User: The target is an ASCH domain-containing protein from Bacilli: MTISLLISIYPRHWAVIKNRKKNFEFRPWNISSEKTIDLWVYETSPTKALKYKLIVAPAIIELSKTQHYFMSDELFYQYIDEGKYAYEIIGLEYLETPIELKELKKMGVTAPQNFAYLNKYNELQEKLKKAETKKLF

The starting minibinder is: GKSMLEQLRELVGENTDDPEVIKNFDKFVEEAKSGKIKDFDDAYNYILVLFDEYADTEEDKKLYKEIIKKILDFKKKHGNFKKMLN

Co-folded model of the target and the binder:
Amino acid sequence: MTISLLISIYPRHWAVIKNRKKNFEFRPWNISSEKTIDLWVYETSPTKALKYKLIVAPAIIELSKTQHYFMSDELFYQYIDEGKYAYEIIGLEYLETPIELKELKKMGVTAPQNFAYLNKYNELQEKLKKAETKKLF
Amino acid sequence: GKSMLEQLRELVGENTDDPEVIKNFDKFVEEAKSGKIKDFDDAYNYILVLFDEYADTEEDKKLYKEIIKKILDFKKKHGNFKKMLN
């Protein structure tokens, strides 16, 4: 079963992710998984909506020498030295109709400071299963 | 002297009476001190979520803009998030 999380990201990151110029989502938490992880993203002000899903690989703290990433190795290891875990972004899908914060609150959803497991929010989880998405990569 | 985090906490207390805003900012300070917030990107993200959830008035929105500006200015000047603790 794929682990699905709700996370928060501010708007600047959307364009760089969409254009494949941000290869990793760095977080101070490590979610153990053998499979890809779905990160449903609440995008903060001014957007204030659940807008997209990242499909990420399990966390790494060490780069493969056979990989070519947009970011430099030096910057990657700076984040690792700060105590971060790197989740490689391998897919991006966006909701045709973003779910605004006011609607999230009606379902009892709080925008997460760090992350929340999606299965905490049954109504949201069911809505997302039925939602129309577009795959960008 | 006072840390940047202590200065920000004073700014909050001077600019809002809302107990939820104050309580949630105190939680931010606690998590920064404990190391759960590790860098400026974590801090910025945390504060934006906090004020999306709890900024009810134009005064509160102005407050969060000032907090964000001070964090960004501190980043530009010092570059090291852990210096906000001291």

Model: All structures and binding outcomes here are computed predictions, not assay results.

User: In the binder, would glutamate in place of Lys36, phenylalanine in place of Tyr46 and asparagine in place of Leu50 tighten or loosen the grip?

Model: Loosen it greatly, the predictions say. Tyr46 rests against target Gln113, which Leu50 grazes, while Lys36 skims target Pro28. The mutant has no reliable placement, so no single swap can be blamed.

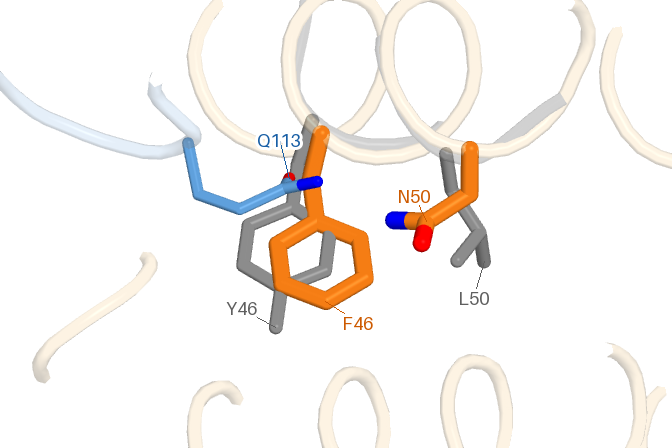
Phe46 and Asn50 overlaid on the earlier pose near target Gln113, with old side chains gray, new ones orange and target residues blue. Here and below, any dashes link polar atoms that lie close in one sampled model; the discussion ignores those that don't recur across predictions.

User: I'm tempted to skip leucine in place of Tyr44, tyrosine in place of Leu48 and glutamate in place of Leu72. Would I miss a better binder?

Model: Yes, predicted binding is far better, making this the best design so far. In helix 3, both 44 and 48 still meet target Tyr10, and 48 keeps target Thr44. Binder Asn45 now also leans on that tyrosine, while 72 makes no steady contact. Moving the aromatic ring one helical turn may improve the fit.

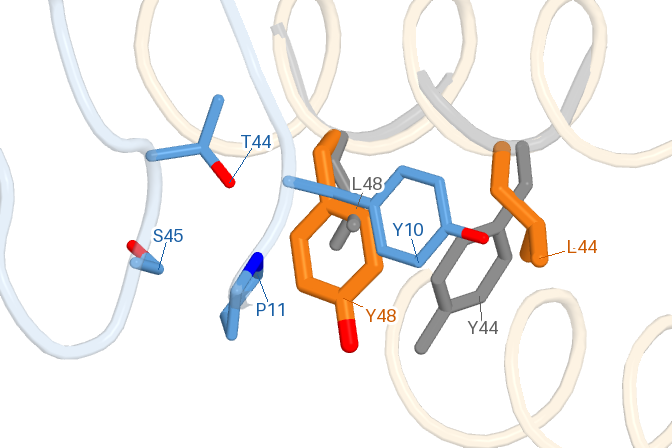
Tyr48 and Leu44 with target Tyr10, Pro11, Thr44 and Ser45.

User: Building on that, describe the effect of glutamine in place of Asp39, arginine in place of Tyr48 and leucine in place of Phe51.

Model: Predicted affinity falls sharply, leaving no dependable pose. Glutamine cannot keep Asp39's salt bridge to target Lys84, and the rings against target Tyr10 and Ser45 are gone.

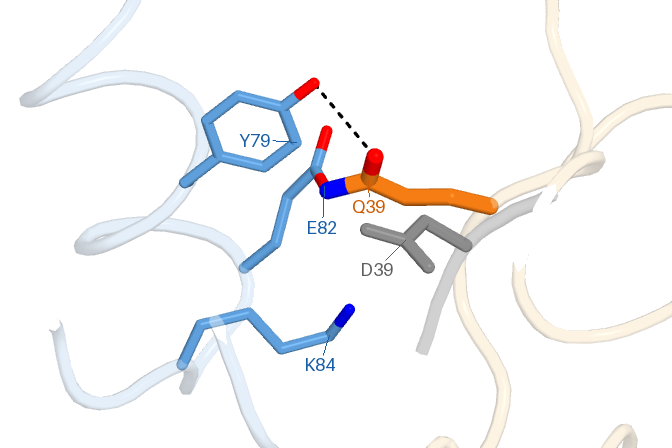
Gln39 with target Tyr79, Glu82 and Lys84.

User: Verdict on glutamate in place of Asp41, isoleucine in place of Tyr46 and tyrosine in place of Asp52?

Model: Highly detrimental, as modelled, with docking uncertain. Asp41 holds target Tyr10 and Arg12, and Asp52 hydrogen-bonds to target Tyr42 and Ser45. A bulky ring plausibly disrupts that compact polar network.

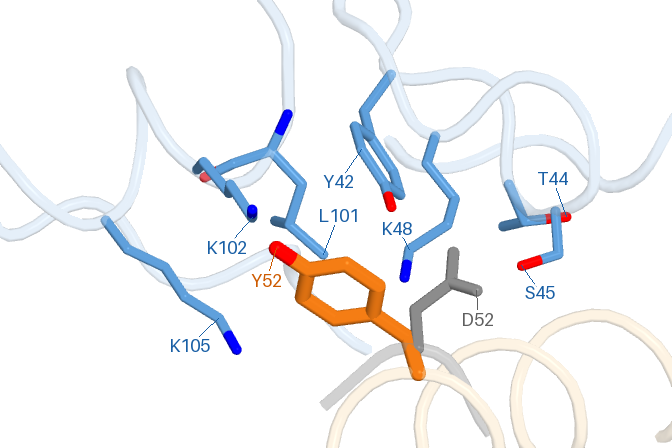
Tyr52 overlaid on the earlier pose near target Tyr42, Ser45 and Lys48.

User: So if I introduce arginine in place of Leu44 and methionine in place of both Tyr46 and Val49, does binding go down?

Model: Yes, it is predicted to drop steeply. The original residues lie against target Tyr10, Ala111 and Gln113. Long, flexible replacements may fit poorly there, though no trustworthy pose confirms it.

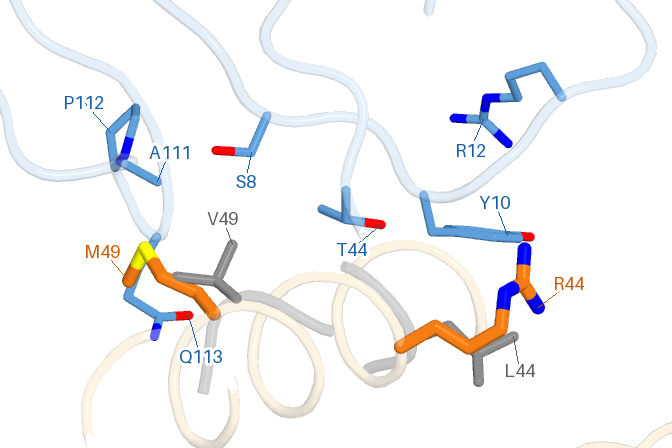
Met49 and Arg44 overlaid on the earlier pose near target Tyr10, Arg12, Ala111 and Gln113.

User: Would methionine in place of Lys36, glutamate in place of Asp39 and isoleucine in place of Asp52 tighten or loosen the grip?

Model: Loosen it severely, by prediction, with no clear binding mode. Isoleucine's side chain cannot supply Asp52's hydrogen bonds, a likely contributor.

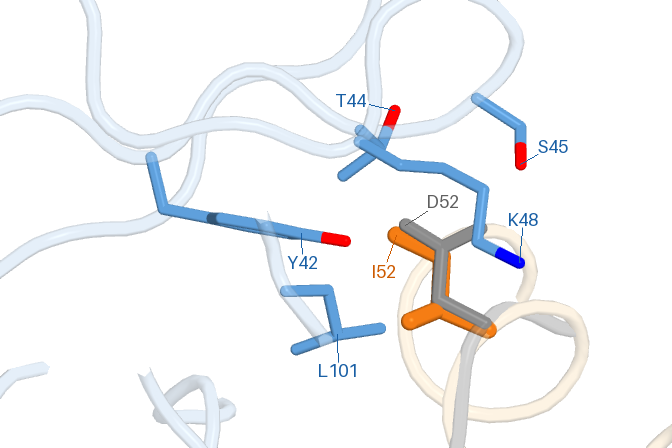
Ile52 overlaid on the earlier pose near target Tyr42, Thr44 and Ser45.

User: Would I miss a better binder by dropping histidine in place of Asp41, alanine in place of Asn45 and methionine in place of Leu50?

Model: No, computed binding declines greatly, and placement is uncertain. Asp41's salt bridge to target Arg12 and Asn45's hydrogen bond to the target's Tyr10 backbone are probably both forfeited.

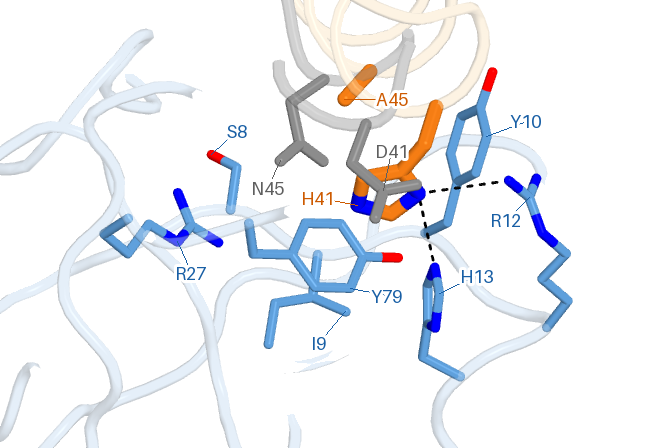
His41 and Ala45 with target Ser8, Tyr10 and Arg12.

User: Describe the effect of glutamate in place of Asp39, isoleucine in place of Glu53 and tyrosine in place of Lys75.

Model: Predicted affinity falls. Position 53 loses a salt bridge to target Lys105 and a hydrogen bond to the target's Ala111 backbone. Glu39 keeps target Lys84 and reaches target Tyr79, and binder Glu72 pairs with target Arg12, but these gains apparently don't suffice.

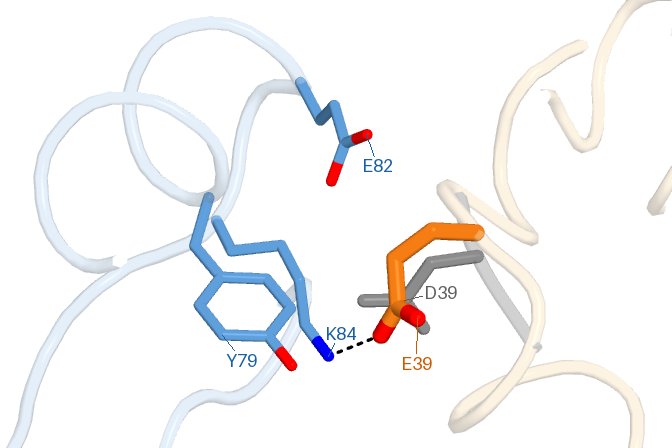
Glu39 with target Tyr79, Glu82 and Lys84.

User: Verdict on methionine in place of Leu44, glutamine in place of Val49 and leucine in place of Phe51?

Model: Strongly detrimental in the predictions, without a credible pose. Val49 nestles against target Ala111 and Gln113, where a longer, polar side chain may be unwelcome.

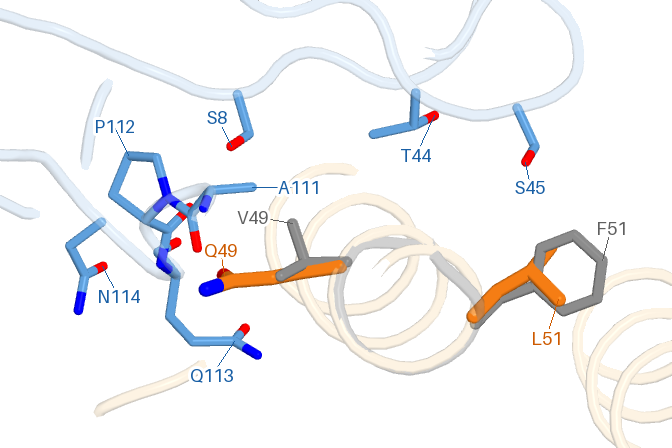
Gln49 and Leu51 overlaid on the earlier pose near target Ser45, Ala111 and Gln113.

User: If I introduce aspartate in place of Lys38, asparagine in place of Asp42 and proline in place of Asp52, does binding go down?

Model: Yes, predicted binding plunges, and the pose is unreliable. Proline probably strains helix 3, asparagine lacks Asp42's charge for target Lys84, and loop residue 38 turns acidic beside target Glu82.

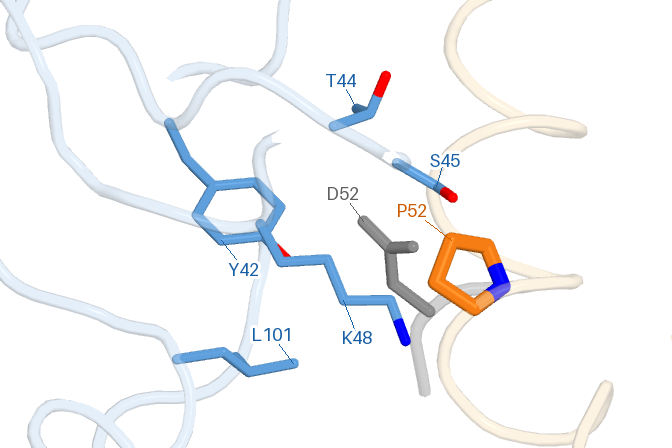
Pro52 with target Tyr42, Ser45 and Lys48.

User: Would methionine in place of Leu44, phenylalanine in place of Tyr46 and glutamine in place of Glu53 tighten or loosen the grip?

Model: Loosen it, as modelled. Met44 and Phe46 retain their contacts with target Tyr10 and Gln113, but Gln53 only brushes target Lys105 and Ala111, which glutamate bonds to.

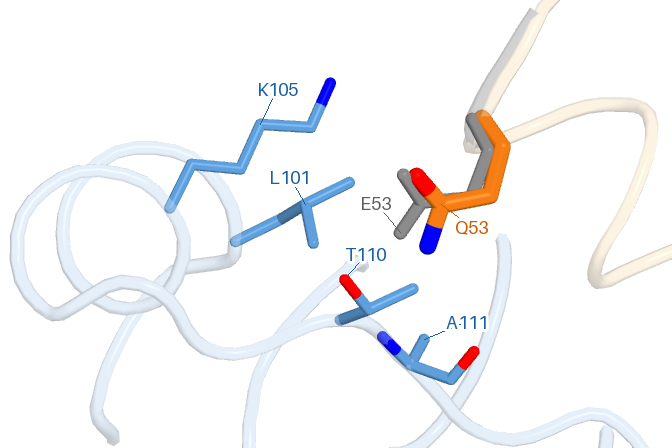
Gln53 with target Lys105, Thr110 and Ala111.

User: I'm tempted to drop leucine in place of Glu53, threonine in place of Lys70 and glutamate in place of Lys75. Would I miss anything?

Model: Yes, this mutant is predicted to bind better and becomes the best design so far. Leu53 also gives up glutamate's bonds, and 70 has no steady contact, but Glu75 in helix 4 gains a salt bridge to target Arg12. That charge reversal may explain the gain.

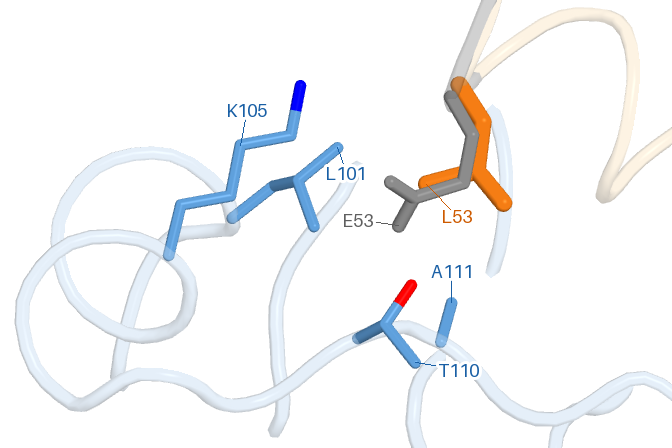
Leu53 with target Lys105, Thr110 and Ala111.

User: From there, describe the effect of phenylalanine in place of Tyr46, leucine in place of Thr70 and lysine in place of Glu75.

Model: Predicted affinity falls. Phe46 still meets target Gln113, but target Arg12 loses its salt bridges to both binder 75 and Asp41. This fits a preference for acidic partners there.

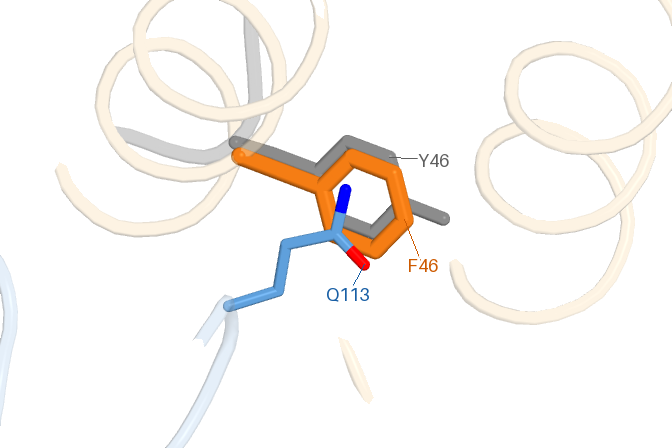
Phe46 with target Gln113.

User: Verdict on glutamate in place of Asp39, glutamine in place of Leu44 and glutamate in place of Leu53?

Model: Very detrimental, by prediction. Glu53 regains the hydrogen bond to target Ala111 without the salt bridge. Polar Gln44 may cover target Tyr10 less well than leucine, and Glu39 remains near the like-charged target Glu82. The contacts don't explain so large a loss.

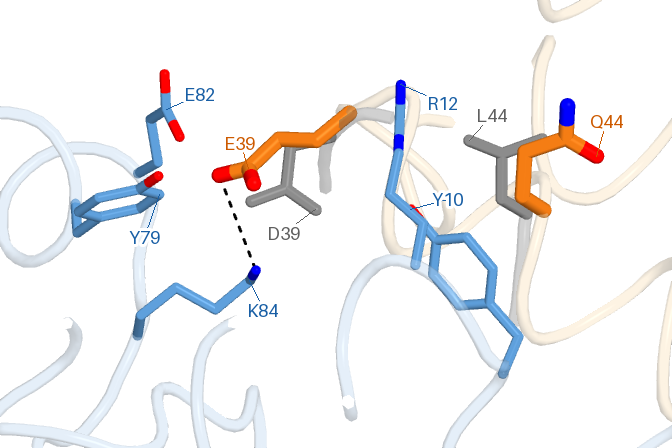
Glu39 and Gln44 with target Tyr10, Tyr79, Glu82 and Lys84.

User: If I introduce phenylalanine in place of Leu44, lysine in place of Tyr46 and leucine in place of Val49, does binding go down?

Model: Yes, computed binding drops sharply. Leu49 touches more of the target and Lys46 hydrogen-bonds to target Asn114, yet binder Asp41 loses target Arg12 and binder Asn45 loses the target's Ser8 backbone. Extra bulk may nudge the helix off these anchors.

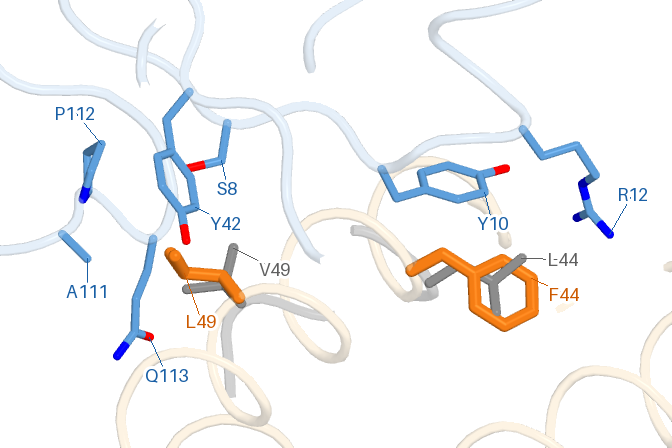
Leu49 and Phe44 with target Tyr10, Tyr42, Ala111 and Gln113.

User: Would glutamate in place of Asp42, histidine in place of Tyr64 and phenylalanine in place of Met84 tighten or loosen the grip?

Model: Tighten it, the predictions say, so this is now the best design so far. Glu42 keeps the salt bridge to target Lys84 and also lies against that lysine and target Pro28, while binder Tyr46 gains a backbone hydrogen bond to target Gln113. Binder 64 and 84 make no steady contact, so glutamate's longer reach is a plausible, unproven cause.

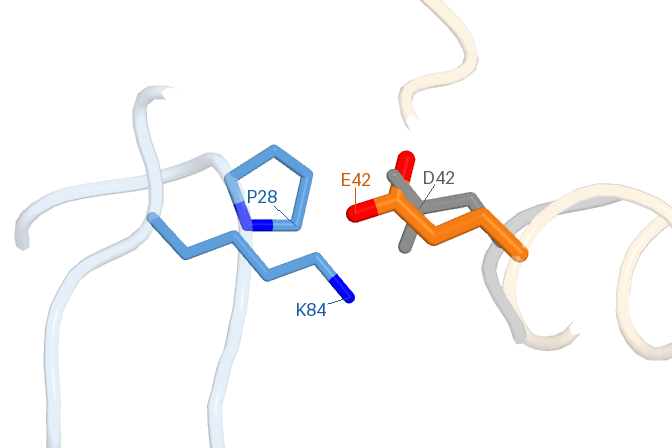
Glu42 with target Pro28 and Lys84.

User: On that design, would I lose out by skipping glutamate in place of Asp39, methionine in place of Leu53 and valine in place of Glu72?

Model: No, expected binding is far worse. Met53 gains contact with target Lys105, Thr110 and Ala111, but binder Lys38 and Glu42 lose packing around target Lys84. Valine also removes a negative charge near target Arg12, which may contribute.

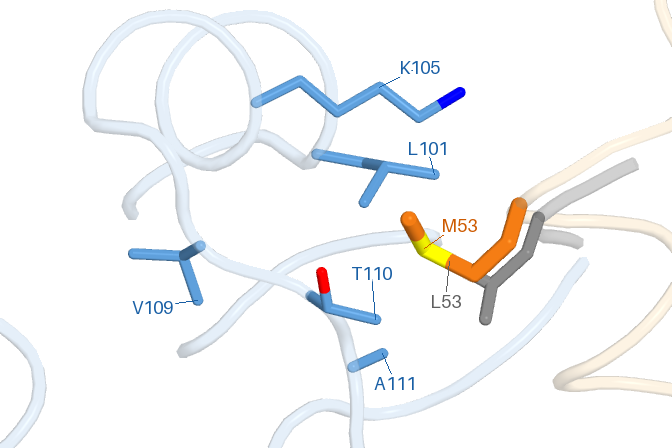
Met53 with target Lys105, Thr110 and Ala111.

User: Which design comes out best overall?

Model: The one carrying Glu42, Leu44, Tyr48, Leu53, His64, Thr70, Glu72, Glu75 and Phe84. It has a confidently modelled interface and is predicted to bind far better than the start: GKSMLEQLRELVGENTDDPEVIKNFDKFVEEAKSGKIKDFDEALNYIYVLFDLYADTEEDKKLHKEIIKTIEDFEKKHGNFKKFLN

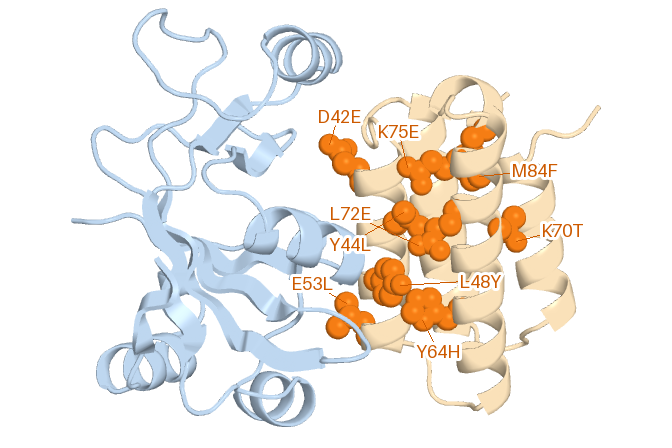
The final complex, with the target pale blue, the binder pale orange and side chains that differ from the start as orange spheres.

User: What does this target want from a binder?

Model: The predictions favor an interface carried by helix 3. Leu44 and Tyr48 offer nonpolar and aromatic surface to target Tyr10, compact Val49 sits against target Ala111, and Tyr46 meets target Gln113. Short polar side chains anchor the helix: Asn45 bonds to the target backbone at Ser8 and Tyr10, and Asp52 to target Tyr42 and Ser45. Acids answer the positive charges, with Asp39 and Glu42 facing target Lys84, and Asp41 and Glu75 facing target Arg12. A salt bridge from position 53 appears dispensable.

The predictions disfavor replacing binder Asp39, Asp41, Tyr46 or Asp52, enlarging Val49, making 44 polar or putting a positive charge at 75. Every mutant combines three swaps, so each of these preferences remains an inference.